# A nanobody against the helical face of a rotifer death effector domain

A histidine stands beside an arginine, one helical turn from a glutamate, on the surface of a DED domain-containing protein from Bdelloidea. This patch, with a neighboring helix and the loop beyond it, formed the site for a nanobody. All structures and binding outcomes here were predicted from models of the complex, not measured.

Target: MTRSDFKLRTLLLEIDRHLTNVDRQRLCFLIGCEDVPRRLLDIIAKDGSAPMTDIWEALFDRRKITINNVNYLIERLGKIERLDLAELLKNYCPLPFSLSATPSTETRSQTTQRTTMSELFNYHDP

Starting nanobody: EVQLQASGGGLVQAGGSLRLSCAASRSISEFLLMGWYRQAPGKQRELVASILSSGSTYYPDSVKGRFAISRDNAENTVYLQMNSLKPEDTAVYYCNTRDYSLDGFWGQGTQVTVSS

The predicted pose of the binder on its target:
Amino acid sequence: MTRSDFKLRTLLLEIDRHLTNVDRQRLCFLIGCEDVPRRLLDIIAKDGSAPMTDIWEALFDRRKITINNVNYLIERLGKIERLDLAELLKNYCPLPFSLSATPSTETRSQTTQRTTMSELFNYHDP
Amino acid sequence: EVQLQASGGGLVQAGGSLRLSCAASRSISEFLLMGWYRQAPGKQRELVASILSSGSTYYPDSVKGRFAISRDNAENTVYLQMNSLKPEDTAVYYCNTRDYSLDGFWGQGTQVTVSS
């Protein structure tokens, strides 16, 4: 998992936290079964408090969202009148990881959970 | 670079209330997301409240209905009102912000101790 992919996934978790039950149901209605398996949509339709994580993963799997293009979700969040959440994605700016020539570390993603928590917390360092 | 100053912790009896404050060195209008986390000894740090620039709030079930996050743009401060405190709320509480690039900034913790 790249740093940009981790940033986007973390943002999607935060978006889910701020969706209401009705928002999740309306969002899944706009997504539809051609873009995400019906079984996943049915879970949200029955229980709007269910998490959106499986929906996000299905959108990644079907390439409806990528680290370079989240317009699919921006449009749909706007349509359900969650412009504040759409704004979060509009301000998302993935770094081109393949262009990073940082010699300091190509530390593996497996250790990134702890390192990433440090970066997110900005706990240490200048 | 952002400086966050958390304060307002202390010792309180179960059922009591405390109000935590997190003062920022820059205008809090520059932050997309602000939140409070807590960490009890031997446990992982957990989110207890967050607020978006829009005013939308989130609380996990463990504190929903008892805690309220708010912000005051004029004072550059985020608050956490904690009511009906329980011994299991005992922890070090940290405030956190994220700017629009999703870079995170942390304040120093403030100890909250709830006696039974």

Numbering is sequential along each chain and follows no antibody scheme. Edits always refer to the nanobody. Each variant was built on and compared with the template, the best design up to that point.

## The CDR3 tip and the CDR2 face

L102V shortened a CDR3 leucine that rested on target L11. It was computed to be favorable and became the template. V102 had no lasting contact, but the nanobody shifted, bringing its L32 against target E87 and N91 and its L52 against target D84. The gain probably came from this repositioning.

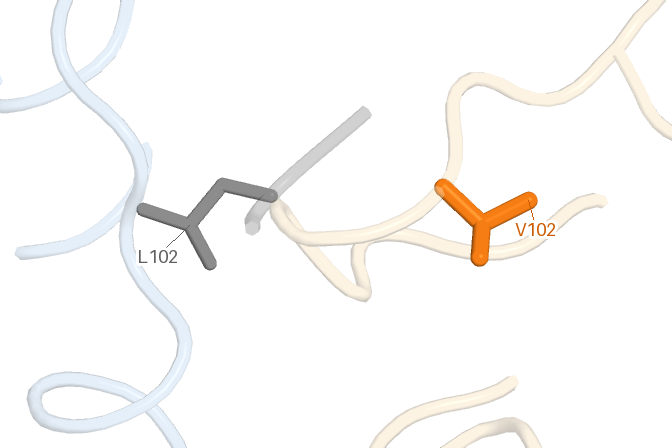
L102V, with the old binder laid onto the new pose, the old side chain gray and the new orange; target residues, otherwise blue, are too distant to be drawn. In every panel, a dashed line is a polar contact in that particular model; the text counts only contacts that most of the models share.

S50Q lengthened a CDR2 serine that hydrogen-bonded to target H18. The edit was predicted to be very harmful, and no reliable complex emerged. The longer side chain may not have fitted this template's arrangement.

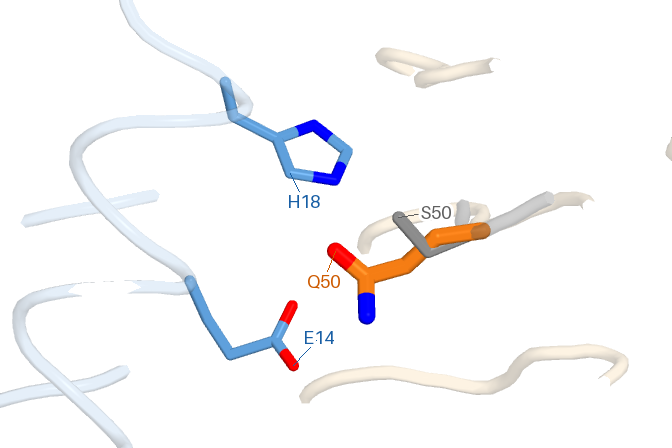
S50Q laid onto the earlier pose, with target E14 and H18.

Y58N removed a CDR2 ring that lay against target R17 and H18. This was computed to be strongly unfavorable, leaving the binding position uncertain. Asparagine probably could not replace the broad surface that tyrosine offers to arginine and histidine.

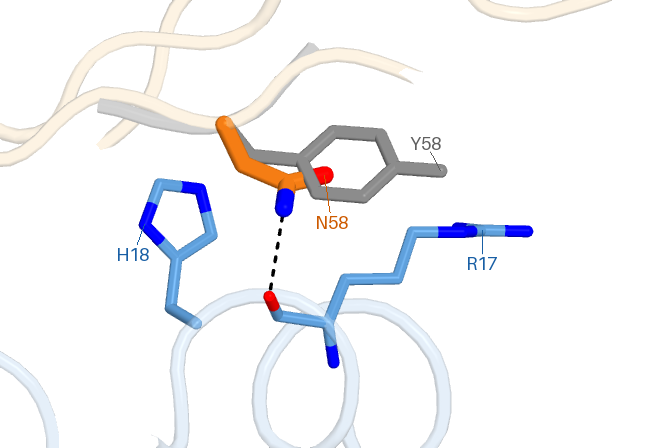
Y58N beside target R17 and H18.

L33V + L52A + F105L trimmed L33 in CDR1, which touched target E14 and L88; L52, which touched target H18, D84, L85 and L88; and F105, which had no stable partner. The combination was predicted to be highly harmful and gave no dependable pose. Lost nonpolar packing was a plausible cause, though no edit was isolated.

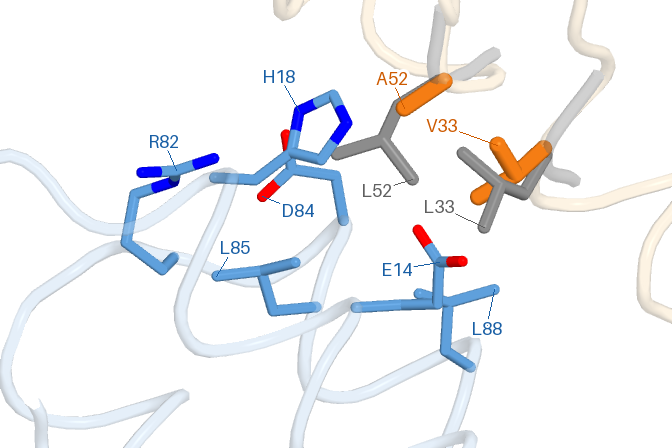
L52A and L33V laid onto the earlier pose, with target E14, H18, D84, L85 and L88.

S54G removed a CDR2 side chain that touched and hydrogen-bonded to target D84. It was computed to be unfavorable. Glycine kept no regular contact, suggesting that a side chain facing this aspartate was useful.

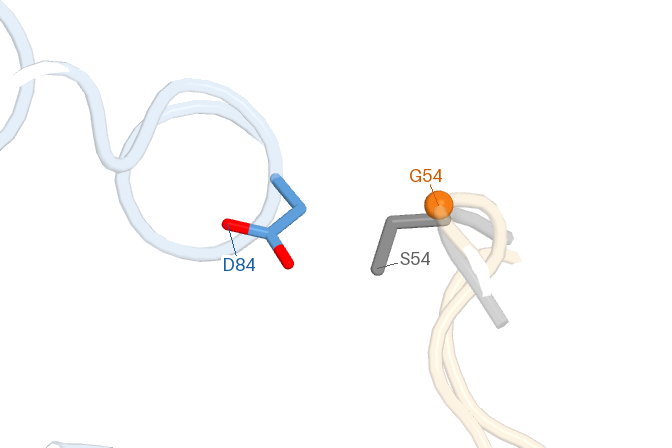
S54G beside target D84.

S50K + Y58F altered both the serine bonded to target H18 and the tyrosine against target R17 and H18. The pair was predicted to be severely harmful, and the nanobody could not be placed with confidence. Lysine may have been repelled by target R17, but the missing tyrosine hydroxyl could also have mattered.

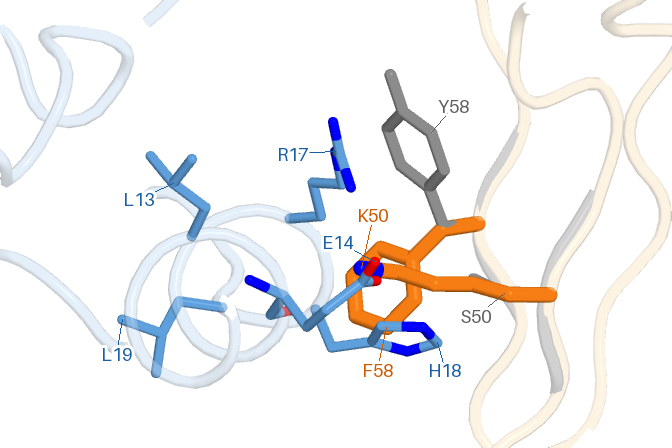
Y58F and S50K laid onto the earlier pose, with target E14, R17 and H18.

## The loops around the second contact helix

I51V + L52Q + Y100S changed I51, which grazed target H18; L52, which bridged target H18 and the helix bearing L88; and Y100, then against target K7 and L11. The computed effect was very unfavorable, with no trustworthy pose. Polar replacements at 52 and 100 may have weakened packing.

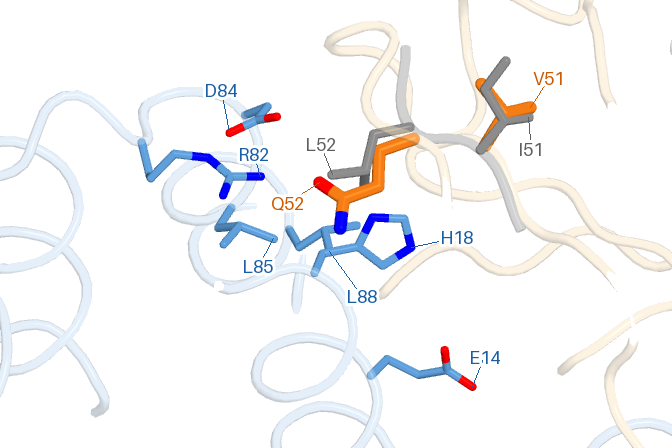
L52Q and I51V laid onto the earlier pose, with target H18, D84, L85 and L88.

L32K + S54R put positive charges in place of the CDR1 leucine touching target E87, L88 and N91 and the serine bonded to target D84. This was predicted to be very harmful, and no convincing complex formed. Despite the acidic neighbors, the long side chains may have fitted poorly.

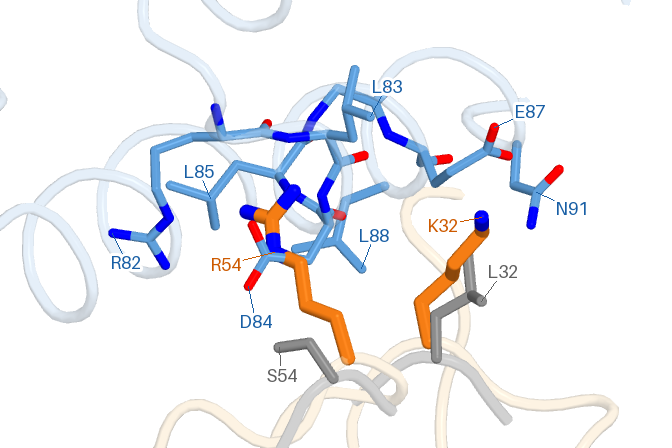
S54R and L32K laid onto the earlier pose, with target D84, E87, L88 and N91.

D99Q neutralized a CDR3 aspartate that only brushed target N91. It was computed to be strongly unfavorable, with the pose unresolved. So slight a contact did not explain the result; the aspartate may have supported the loop's shape.

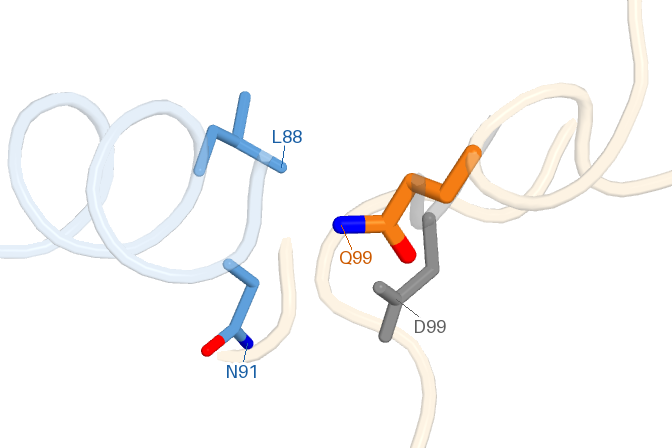
D99Q laid onto the earlier pose, with target L88 and N91.

## CDR3, the target loop and the polar contacts

S53I + S101W + V102M enlarged S53 and V102, which lacked persistent contacts, and S101, which skimmed target N91. The set was predicted to be helpful and became the template. W101 lay on target C93 and L95, M102 reached target K7, T10, L11 and Y92, and I53 lightly touched target L88. In the shifted pose, nanobody Y100 formed a backbone hydrogen bond with target C93, and nanobody S50 bonded to target E14. Broader nonpolar coverage probably helped, although the credit could not be divided.

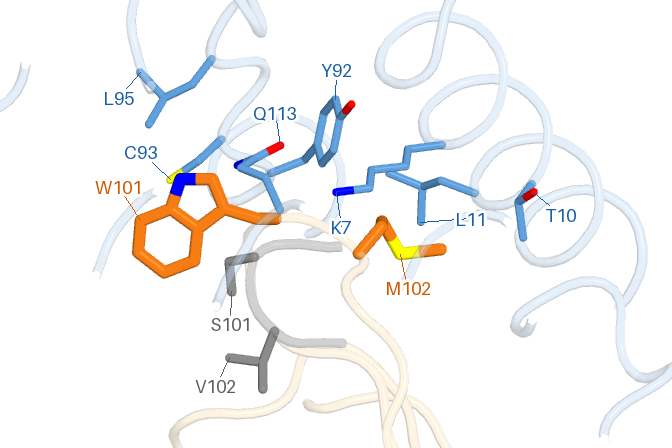
S101W and V102M, with the old binder laid onto the new pose, near target K7, T10, L11, Y92, C93 and L95.

S54P + D103G replaced the serine bonded to target D84 and a CDR3 aspartate that formed a salt bridge with target K7 and touched target T112. The pair was computed to be highly unfavorable. P54 still touched the target aspartate without bonding, G103 lost its contacts, and the pose moved. The missing polar links were a likely cause.

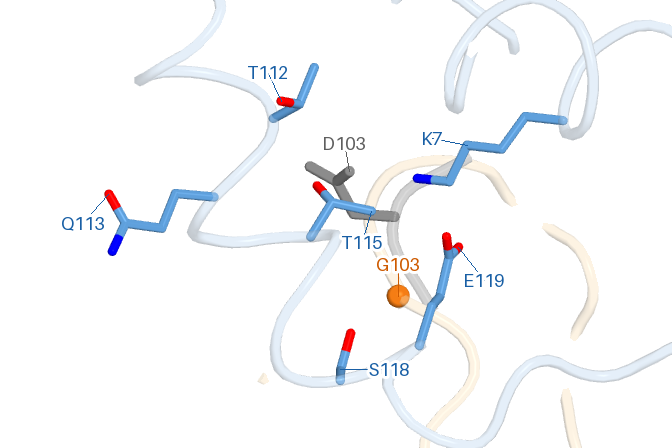
D103G near target K7 and T112.

S50Q + Y100R + M102V changed the serine bonded to target E14 and H18, the tyrosine meeting target N91 and C93, and the methionine spanning target K7 to Y92. The predicted effect was severely harmful, and no reliable pose was found. Valine's shorter reach was one possible reason.

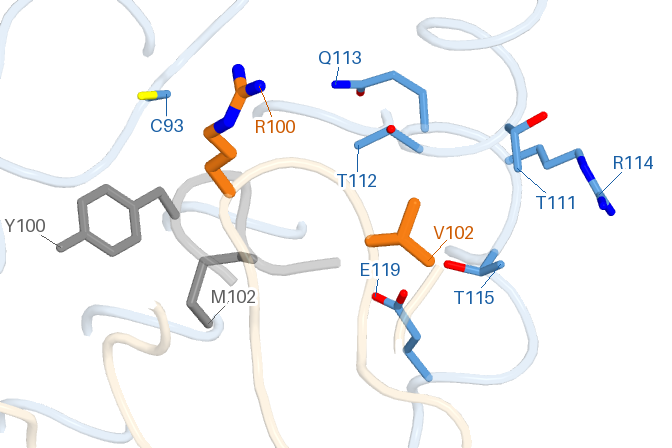
Y100R and M102V laid onto the earlier pose, near target C93, T112 and Q113.

Y100R alone replaced the ring that rested on target N91. It was predicted to be harmless, with about the same outcome, and the template stayed. R100 kept the backbone bond to target C93 and added a hydrogen bond to the backbone of target N91, while nanobody S54 lost its bond to target D84. These changes may have offset each other.

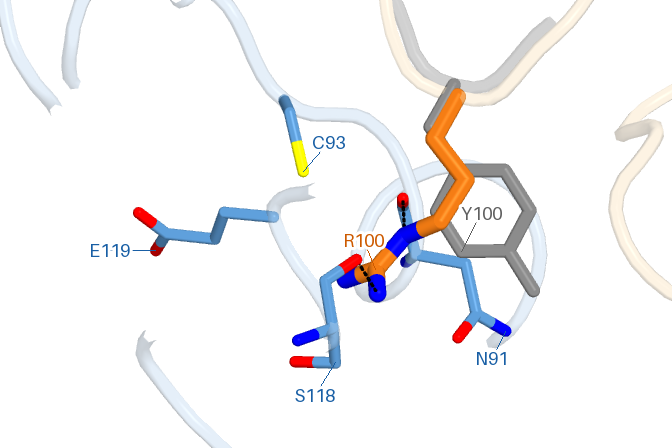
Y100R, with the old binder laid onto the new pose, beside target N91 and C93.

S50T + D99E added a carbon each to the serine bonded to target E14 and H18 and to the aspartate now grazing target T112. These modest edits were computed to be strongly unfavorable and left the placement uncertain. Threonine's branch or a disturbed CDR3 could have been responsible.

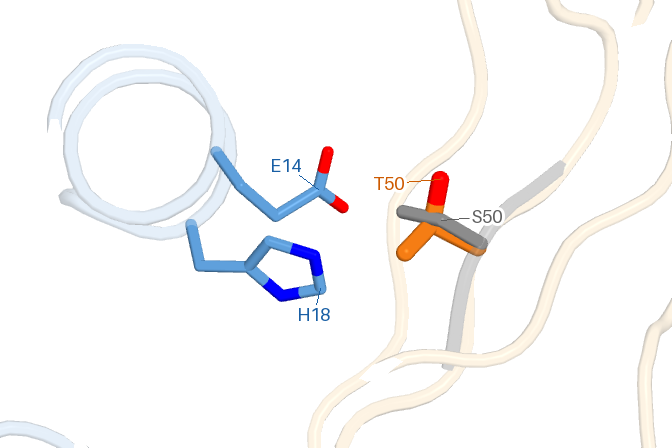
S50T laid onto the earlier pose, with target E14 and H18.

Y100G + W101F + M102S shrank the CDR3 residues covering target N91 to L95 and K7 to L11. This was predicted to be harmful. F101 met target N91 and C93 and made a backbone hydrogen bond to target K7, but G100 and S102 made only glancing contacts, and nanobody D103 lost its salt bridge. The smaller side chains probably covered too little surface.

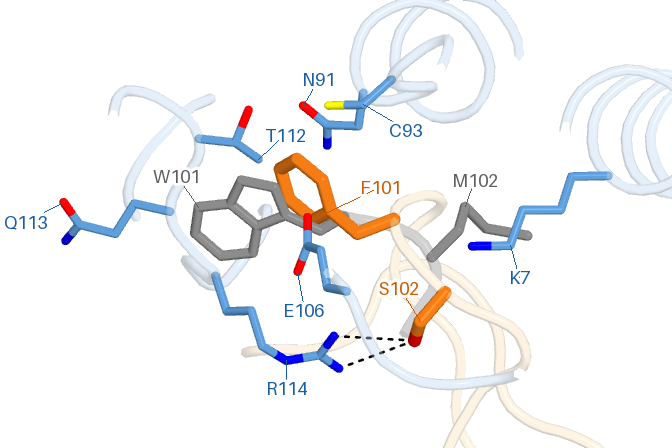
W101F and M102S, with the old binder laid onto the new pose, near target K7, N91 and C93.

L52D + D103Y replaced the leucine against target H18 and L88 and the aspartate paired with target K7. The computed outcome was very unfavorable, without a credible pose. Burying a charge and removing a salt bridge could each have contributed.

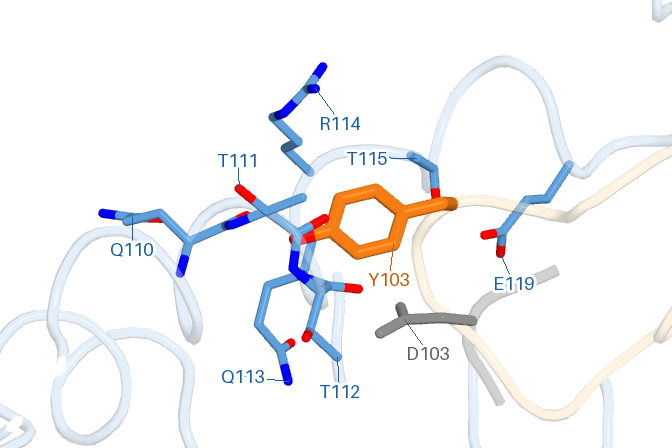
D103Y laid onto the earlier pose, near target T112, Q113 and R114.

S50Q + Y100R again changed the serine bonded to target E14 and H18 and the tyrosine at target N91 and C93. The pair was computed to be favorable and became the template. Q50 kept the serine's partners, while R100 hydrogen-bonded to target N91 and retained the backbone link to target C93. As the pose shifted, nanobody S56 left target H18 and took over the bond to target D84 from S54.

Because Y100R alone had been neutral, glutamine supplied the gain here, despite its harm on the earlier template. The comparison also implicated M102V in the loss seen when it accompanied this pair.

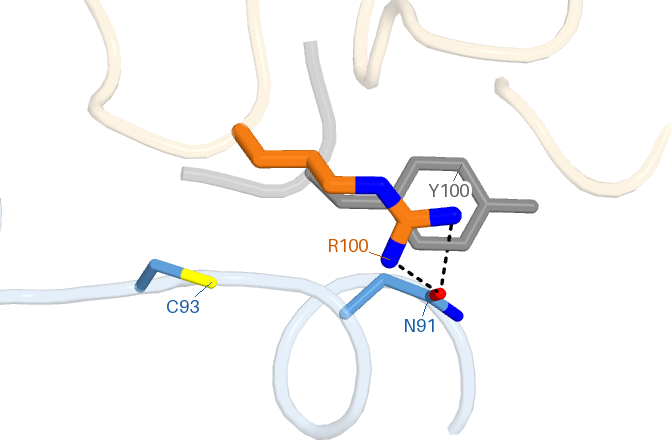
Y100R beside target N91 and C93.

Q50S + W101F + M102G shortened the glutamine bonded to target E14 and H18, the tryptophan on target C93 and L95, and the methionine spanning target K7 to Y92. This was predicted to be highly harmful. The nanobody adopted a different pose in which none of these residues held a contact, probably because several anchors went at once.

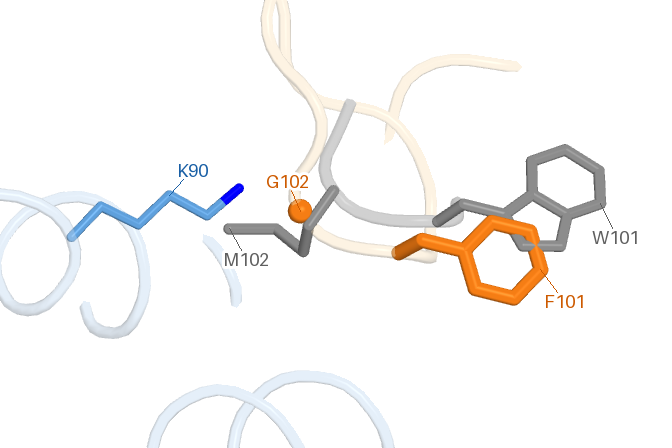
W101F and M102G, with the old binder laid onto the new pose, near target K90.

## What the target asks of a binder

The best design carried S50Q + S53I + Y100R + S101W + L102M. It was computed to be far more favorable than the start, with a confidently modeled interface.

Final nanobody: EVQLQASGGGLVQAGGSLRLSCAASRSISEFLLMGWYRQAPGKQRELVAQILISGSTYYPDSVKGRFAISRDNAENTVYLQMNSLKPEDTAVYYCNTRDRWMDGFWGQGTQVTVSS

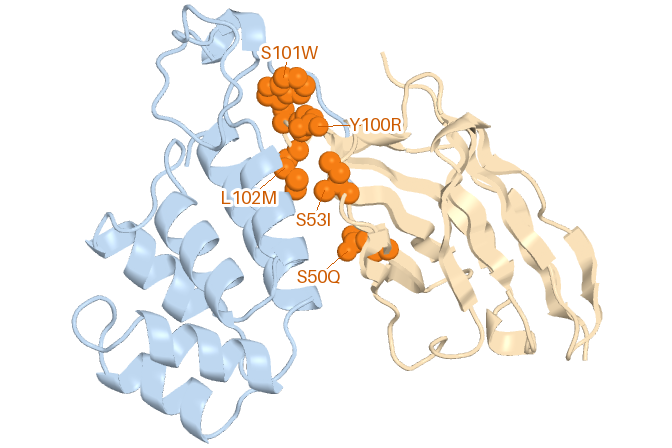
The final complex, with the target pale blue, the binder pale orange and side chains that differ from the start as orange spheres.

The predictions favor an aromatic residue at nanobody position 58 against target R17 and H18, and a neutral hydrogen-bonding residue at 50 facing target E14 and H18. Glutamine suited that position only after other edits, including the remodeling of CDR3. They favor nonpolar side chains at 32, 33, 52 and 53 around target L88, and serines at 54 and 56 near target D84, although several of these preferences rest on combined edits or modeled contacts alone.

In CDR3, the predictions favor keeping D99, a backbone bond from position 100 to target C93, tryptophan at 101 over target C93 and L95, methionine at 102 reaching target L11 and Y92, and aspartate at 103 opposite target K7. They argue against shrinking these anchors in the final pose, removing the ring at 58, or placing charges in the nonpolar patch around target L88.